The target is a DUF4186 domain-containing protein.

Target sequence: MSDYRKYKEIYKKLIKSKFRAKFQLNKQNKEYINDKGIDKIQTHAFEFLNTRIKPDFIKNDGKQTYMKGHPVFIAQHATATCCRECIEKWHDFPKNRELNDKEIEYLVGPIMFWINIQMMD

Starting binder, a nanobody numbered sequentially along its chain: EVQLVESGGGLVQPGGSLRLSCAASGFSIKDHRVSWVRQAPGKGLEWIGRIGKDGSKWYNPSLKSLVTISRDNSKNTLYLQMNSLRAEDTATYYCARIGKKKRYILYWGQGTTVTVSS

All structures and binding effects described here are computed rather than measured, and they may be mistaken.

## Candidate 1: position 35

The first change is Ser35 to Tyr in the binder's CDR1 loop, where the serine rests against target Met120. Computationally, the binder carrying it binds less favorably than the starting design. The tyrosine variant yields no reliable model of the complex. A plausible reading is that a large ring does not fit where serine meets Met120. The starting sequence remains the working design.

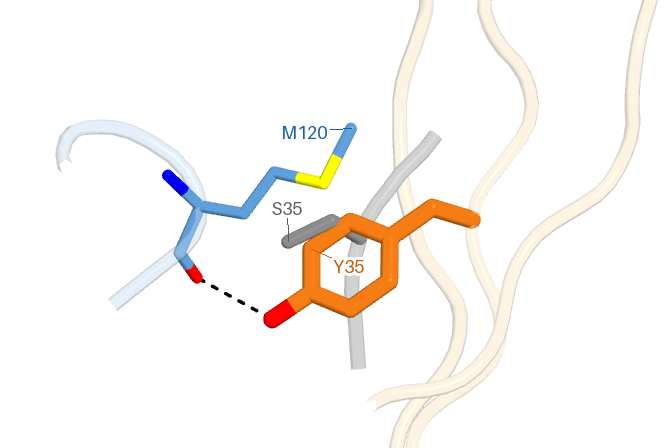
Ser35 to Tyr beside target Met120, with the old side chain in gray, the new one in orange and the target residue in blue. Throughout, dashed lines are the polar contacts of just the one model drawn; some don't hold up in repeat predictions, and the text doesn't count them.

## Candidate 2: position 33

Arg33 to Ser, also in CDR1, replaces a residue that forms a salt bridge with Asp121, the target's last residue. The prediction, in short, is little or no change in binding. Serine only grazes target Met120, and binder Val37 loses its contact with that methionine. The salt bridge seems to add little here, perhaps because water competes for both charges. The change is not kept.

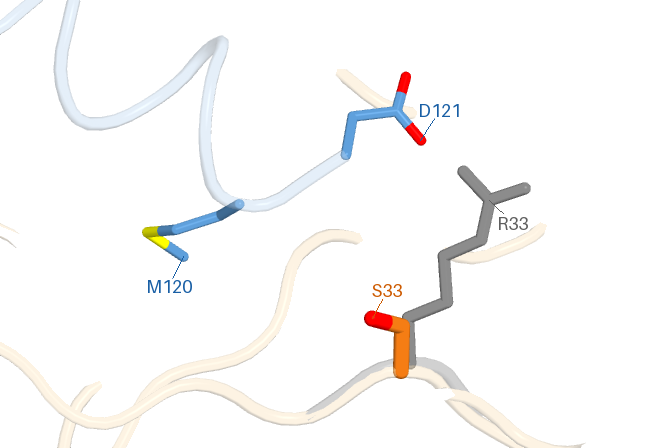
Arg33 to Ser, shown with target Met120 and Asp121.

## Candidate 3: positions 33 and 50

This candidate combines Arg33 to Lys with Arg50 to Asn in CDR2. Arg33 pairs with target Asp121, and Arg50 hydrogen-bonds to the backbone of target Met119. Set against the working design, the variant is predicted to be a far stronger binder.

Lys33 lies against Asp121 and hydrogen-bonds to its backbone, while Asn50 keeps the Met119 bond and adds packing against target Met120. Binder Gln39 and Trp47 gain contacts with target Tyr4 and Asn116, respectively, and contacts with target Ile38 and Lys8 are lost. Replacing two bulky arginines may let the target's tail settle more closely, though neither change can be credited alone. Both enter the working design.

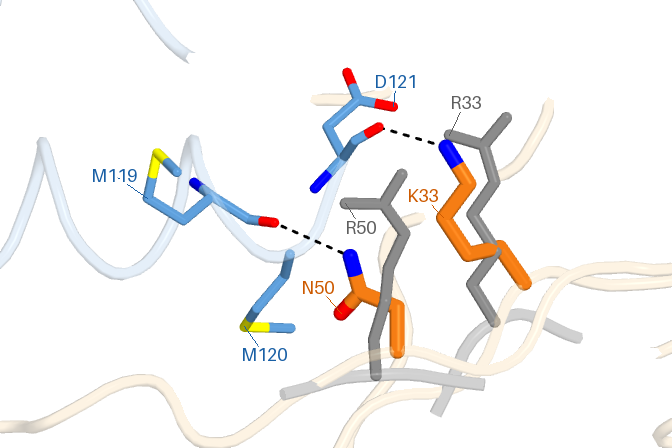
Arg33 to Lys and Arg50 to Asn, with target Met119, Met120 and Asp121.

## Candidate 4: position 96

Ala96 to Asp alters the base of CDR3, where the alanine touches target Met120. Once it is introduced, the binder is expected to become much weaker. No dependable binding arrangement emerges. Burying a charged carboxylate beside a nonpolar methionine is probably costly, and the added size may also matter. Ala96 stays.

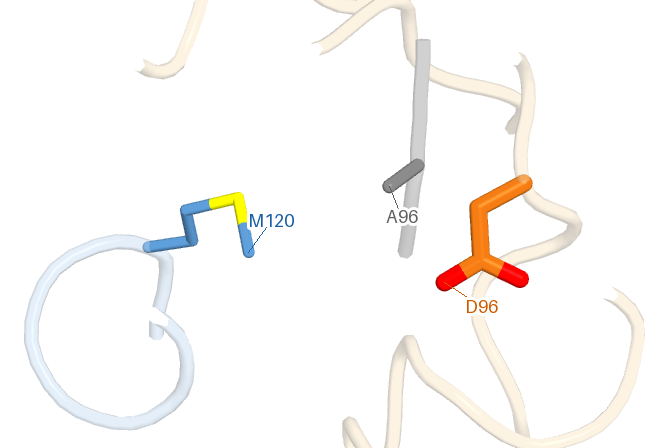
Ala96 to Asp beside target Met120.

## Candidate 5: position 98

Ile98 to Pro replaces a CDR3 side chain that contacts target Met120 and Asp121. In the computation, this binder compares very unfavorably with the working design. Its placement on the target is uncertain. Proline restricts the backbone and lacks an amide hydrogen, so it may distort the loop as well as remove the isoleucine's packing. Ile98 is retained.

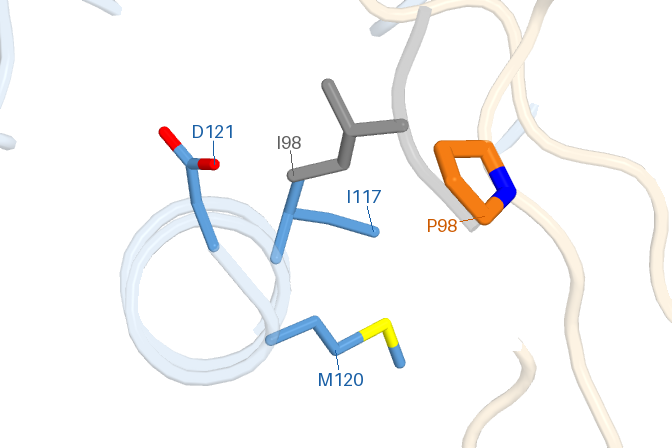
Ile98 to Pro, with target Ile117, Met120 and Asp121.

## Candidate 6: position 50

Asn50 to Phe replaces the CDR2 amide that bonds to the backbone of target Met119 and sits against Met120. In brief, binding is predicted to be much worse. Phenylalanine only brushes the two methionines, and binder Trp47 loses Met120, although binder Glu46 regains target Ile38. The ring cannot make the hydrogen bond, and its bulk may hold the target's tail away. The working design keeps Asn50.

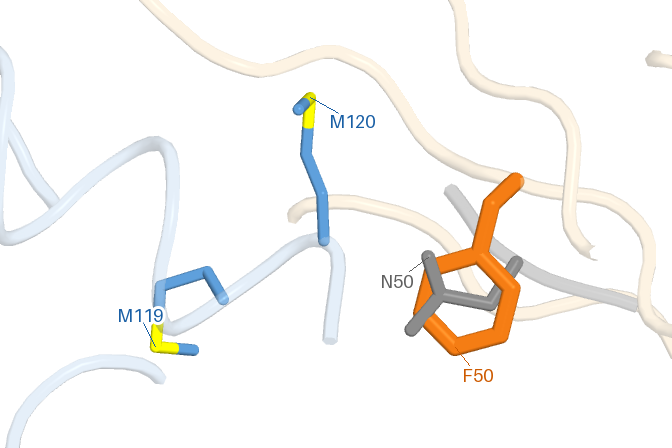
Asn50 to Phe beside target Met119 and Met120.

## Candidate 7: position 103

Arg103 to Gln changes a CDR3 residue that, in the working design, forms a salt bridge with target Asp121. Against that design, the variant is modelled as a weaker binder. Glutamine makes only glancing contact with target Ile15. Binder Gln39, Trp47 and Ile98 also lose their packing against target Tyr4, Asn116 and Asp121, respectively. The shorter, neutral side chain probably cannot match arginine's polar reach, and the change is dropped.

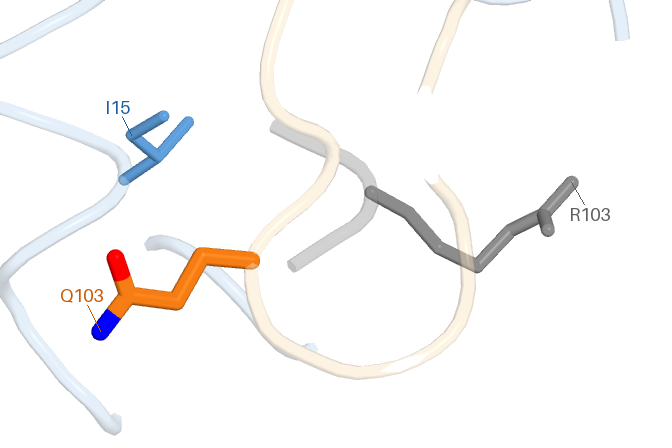
Arg103 to Gln near target Ile15, with the earlier binder overlaid on the new pose.

## Candidate 8: positions 50 and 104

Asn50 to Trp is paired with Tyr104 to Phe in CDR3. Asn50 engages target Met119 and Met120, while Tyr104 leans on target Ile15 and bonds through its backbone to target Tyr11. With both introduced, the binder is predicted to become far weaker.

The binder shifts on the target. Trp50 touches Met120 without the Met119 bond, and Phe104 contacts target Tyr11 and Ile117 without the backbone bond. Binder Lys33 moves from target Asp121 to the backbone of Met120. Given candidate 6, the ring at position 50 is a reasonable suspect, but the two effects are not separated. Neither change is kept.

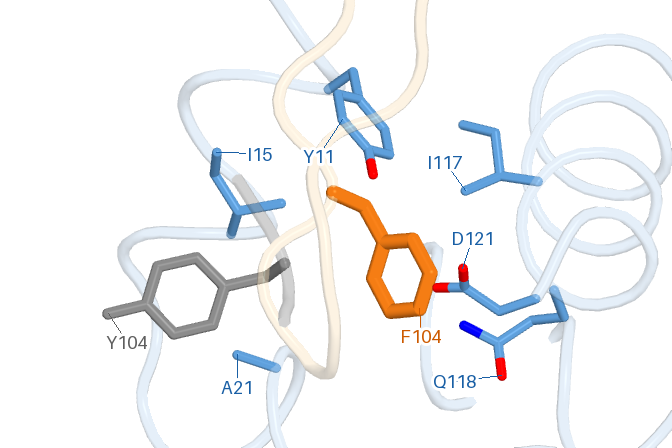
Tyr104 to Phe among target residues including Tyr11, Ile15 and Ile117.

## Candidate 9: position 97

Arg97 to Asp reverses the charge of a CDR3 residue that scarcely reaches target Met120. Computationally, the resulting binder fares far worse than the working design. Aspartate has no lasting target contact. Binder Asn50 loses its bond to target Met119, and binder Ala96 and Gln39 lose their packing, while binder Trp108 and Gly109 pick up target Met120 and Tyr4, respectively. The arginine's own contact does not explain so large an effect, although it may support the loop's shape. Arg97 stays.

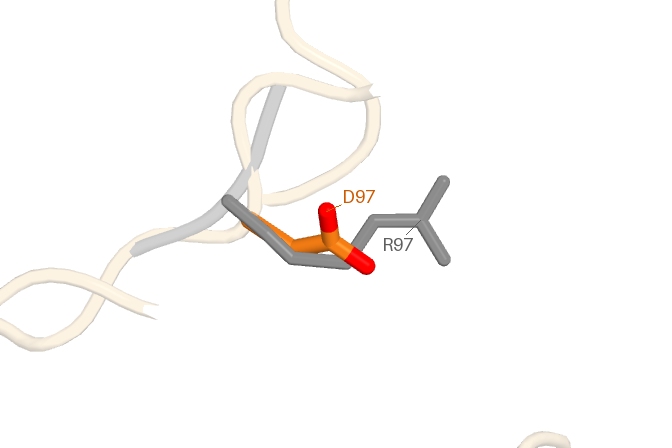
Arg97 to Asp, with the earlier binder overlaid on the new pose and no target residue near enough to draw.

## Candidate 10: position 96

Ala96 to Leu puts a larger nonpolar side chain in place of the methyl group touching target Met120. The short prediction is much worse binding. The complex cannot be modelled with confidence. Since leucine and aspartate both fare badly here, limited room is a likelier explanation than charge alone. The change is discarded.

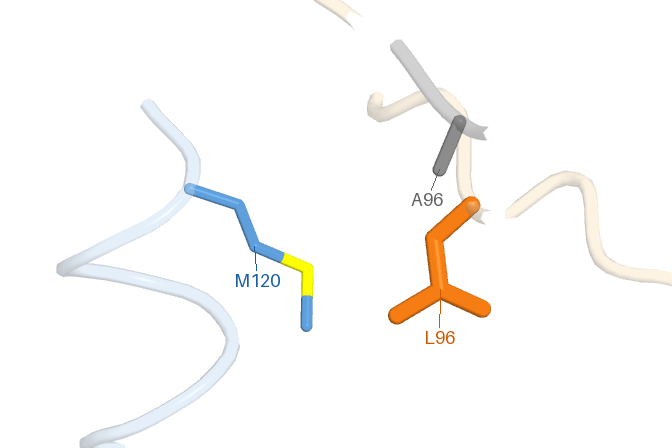
Ala96 to Leu beside target Met120.

## Candidate 11: positions 96 and 98

This candidate carries Ala96 to Tyr and Ile98 to Asn. Both original residues contact target Met120, and Ile98 also meets target Asp121. Compared with the working design, the variant is expected to be a far weaker binder. No trustworthy pose is found. Tyrosine may crowd the methionine while asparagine removes nonpolar surface, but their shares are unknown. Neither is carried forward.

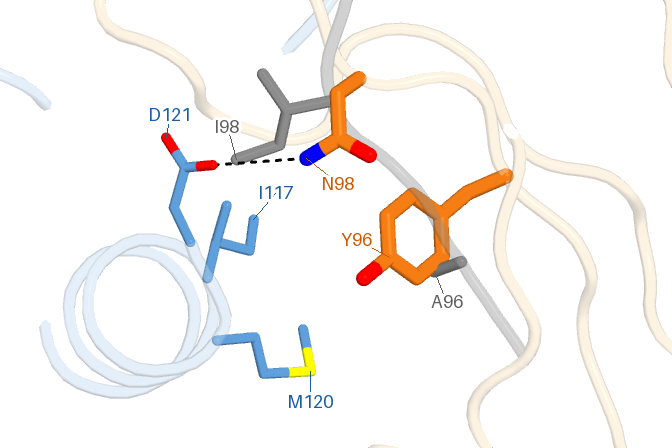
Ala96 to Tyr and Ile98 to Asn, with target Ile117, Met120 and Asp121.

## Candidate 12: position 103

Arg103 to Tyr exchanges the arginine paired with target Asp121 for an aromatic residue. Once this is introduced, modelled binding becomes much weaker. Tyr103 settles against target Ile15, while its neighbor Tyr104 loses that same contact, and binder Ile98 gains target Ile117. The ring appears to take over an existing contact at the cost of arginine's polar interactions. Arg103 remains.

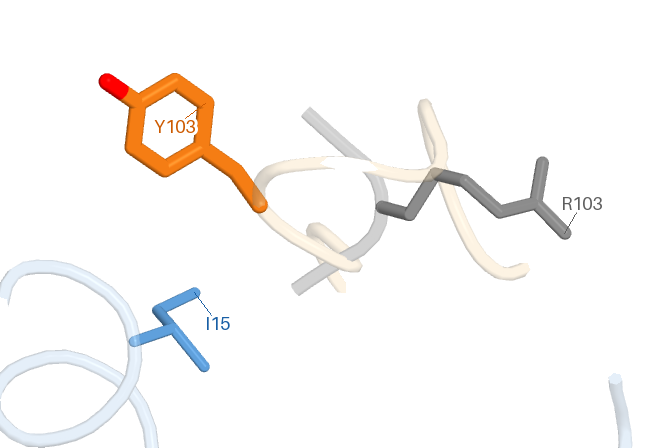
Arg103 to Tyr near target Ile15, with the earlier binder overlaid on the new pose.

## Candidate 13: positions 96 and 103

Ala96 to Val and Arg103 to Ser alter residues that contact target Met120 and Asp121, respectively. Computationally, the binder carrying both binds far less favorably than the working design. Its position is too uncertain to assign contacts. The result agrees with earlier losses from enlarging Ala96 or replacing Arg103, and either or both could be responsible. Both changes are dropped.

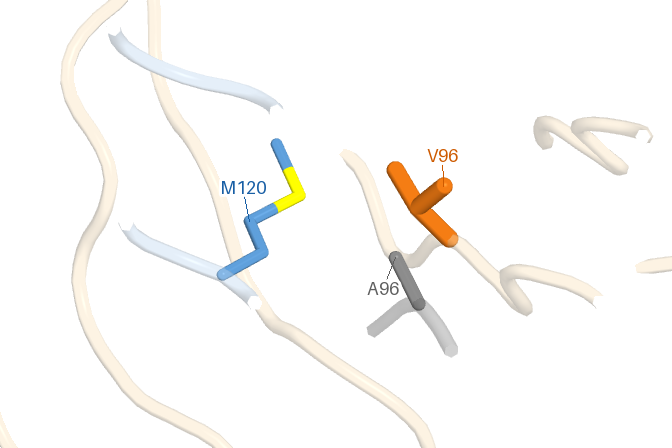
Ala96 to Val beside target Met120.

## Candidate 14: position 104

Tyr104 to Met replaces the CDR3 residue that rests on target Ile15 and makes a backbone hydrogen bond to target Tyr11. In short, better binding is predicted.

Methionine keeps the Tyr11 bond and reaches target Gln118 and Asp121. Binder Arg103 gives up its Asp121 salt bridge and bonds to the backbone of target Lys16. Binder Ile98 trades target Asp121 for Ile117, and binder Leu106 trades target Tyr11 for Met120. A flexible, unbranched side chain may fit beside the end of the target's last helix better than a rigid ring. The result also suggests that Arg103 is useful for more than one particular salt bridge. Met104 joins the working design.

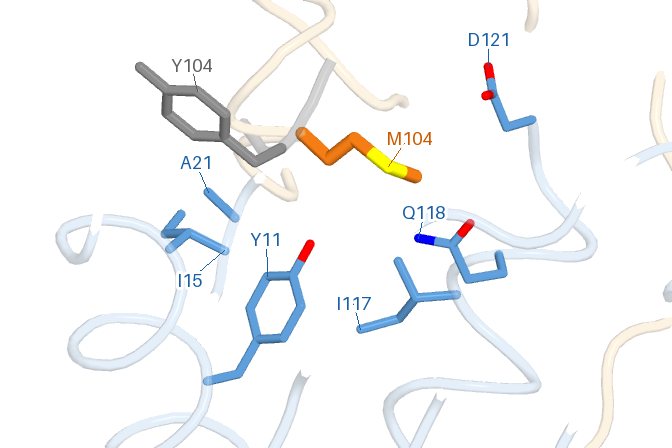
Tyr104 to Met among target residues including Tyr11, Ile15, Gln118 and Asp121.

## Candidate 15: position 50

Asn50 to Tyr replaces the residue that still bonds to the backbone of target Met119 and touches Met120. Set against the updated working design, this variant is computed to be a far weaker binder. It has no convincing pose. All three aromatic residues tried here accompany large losses, suggesting that a ring fits poorly even when it carries a hydrogen-bonding group. Asn50 is retained.

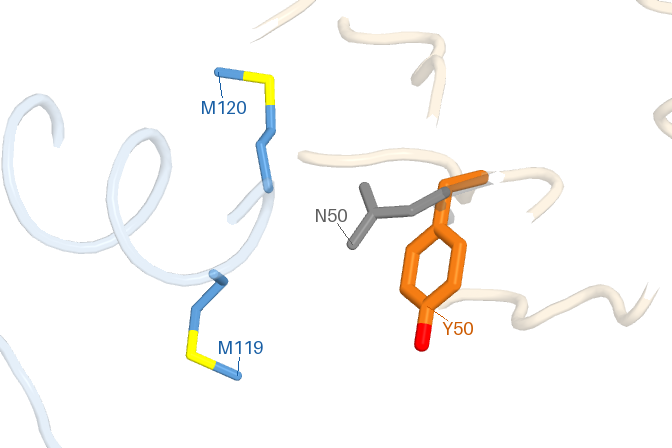
Asn50 to Tyr beside target Met119 and Met120.

## Candidate 16: positions 103 and 104

Arg103 to Trp is combined with Met104 to Val. Arg103 now bonds to the backbone of target Ile15 and Lys16 and touches Ala21, while Met104 engages target Tyr11, Gln118 and Asp121. With these changes in place, the binder is expected to become much weaker.

Tryptophan merely skims Ile15, and valine holds no consistent target contact, although binder Lys33 gains a salt bridge with Asp121. The loop probably loses two anchors at once, with neither contribution isolated. The working design is unchanged.

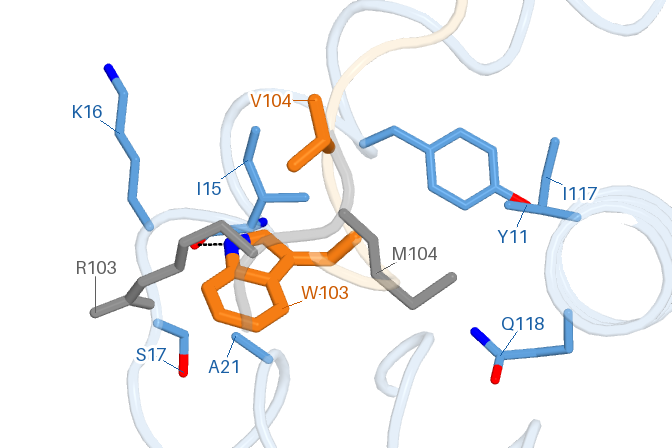
Arg103 to Trp and Met104 to Val, with target residues including Tyr11, Ile15, Lys16, Ala21 and Gln118.

## Candidate 17: position 106

Leu106 to Val shortens a CDR3 side chain that lies against target Phe113, Ile117 and Met120. Computationally, this binder compares favorably with the working design. Valine keeps Ile117 and contacts target Tyr11 in place of the other two. Binder Trp108 gains Ile117 as binder Ile98 loses it, and binder Lys33 forms a salt bridge with target Asp121. The smaller nonpolar residue may let its neighbors seat better against the target's helices. Val106 is carried forward.

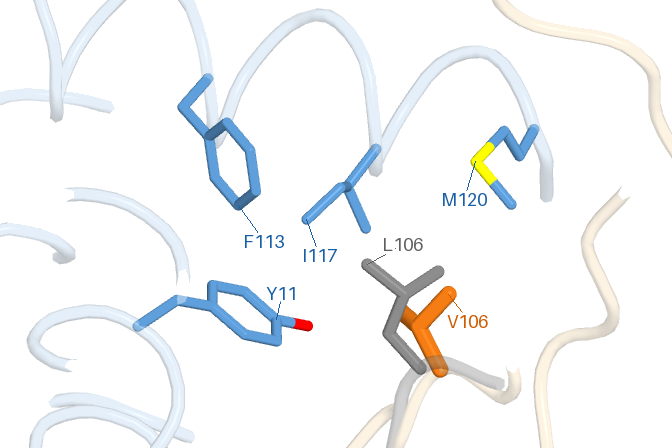
Leu106 to Val, with target Tyr11, Phe113, Ile117 and Met120.

## Candidate 18: positions 58 and 104

Trp58 to Val in CDR2 accompanies Met104 to Ser. Trp58 only brushes target Met119, whereas Met104 bonds through its backbone to target Tyr11 and contacts Gln118 and Asp121. The prediction, briefly, is worse binding.

Val58 has no stable target contact, and Ser104 touches only target Ile15. Binder Arg103 leaves the backbone of target Ile15 and Lys16 and takes over the Asp121 salt bridge from binder Lys33. Losing methionine's reach is a plausible cause, though a role for Trp58 cannot be excluded. Neither change is kept.

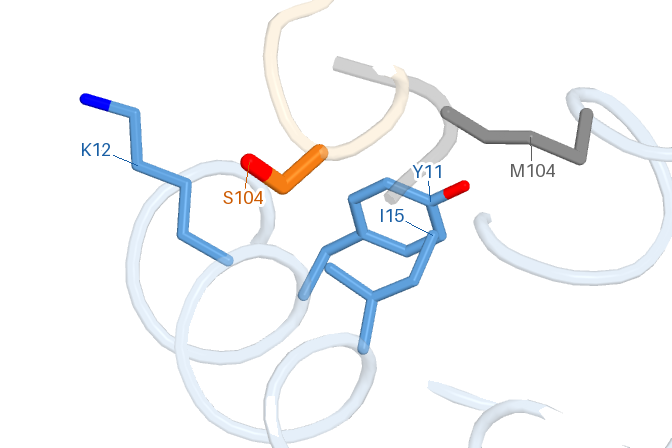
Met104 to Ser near target Tyr11, Lys12 and Ile15, with the earlier binder overlaid on the new pose.

## The resulting design and the target's preferences

The best design overall is candidate 17, which carries Arg33 to Lys, Arg50 to Asn, Tyr104 to Met and Leu106 to Val. It is predicted to bind far better than the starting nanobody, and its interface is modelled with confidence.

Final sequence: EVQLVESGGGLVQPGGSLRLSCAASGFSIKDHKVSWVRQAPGKGLEWIGNIGKDGSKWYNPSLKSLVTISRDNSKNTLYLQMNSLRAEDTATYYCARIGKKKRMIVYWGQGTTVTVSS

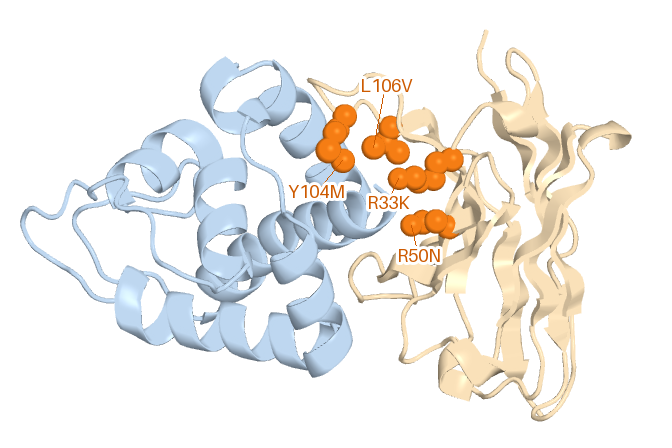
The whole final complex, with the target in pale blue, the binder in pale orange and side chains that differ from the start as orange spheres.

The predictions favor a binder that fits closely around the target's C-terminal end. Binder Ser35, Val37, Trp47, Asn50 and Ile98 surround target Met120. The framework supplies much of the interface: Leu45 and Trp47 make backbone hydrogen bonds to target Asn116, Trp108 covers target Lys8, Phe113 and Ile117, and binder Gln39, Leu45 and Tyr94 meet target Tyr4. These framework positions are never varied, so their importance is inferred from contacts alone.

In the binder's loops, the predictions favor a compact hydrogen-bonding asparagine at 50 together with lysine at 33, beside target Met119 and Asp121, respectively. They also favor arginine at 103 for its polar reach, flexible methionine at 104 against target Gln118 and Asp121, and small nonpolar valine at 106 against target Tyr11 and Ile117. They disfavor a bulky residue at 35, enlarging Ala96, aromatic rings at 50 or 103, charge reversal at 97 and proline at 98. Around target Met120 in particular, modelled binding is best served by leaving the methionine room.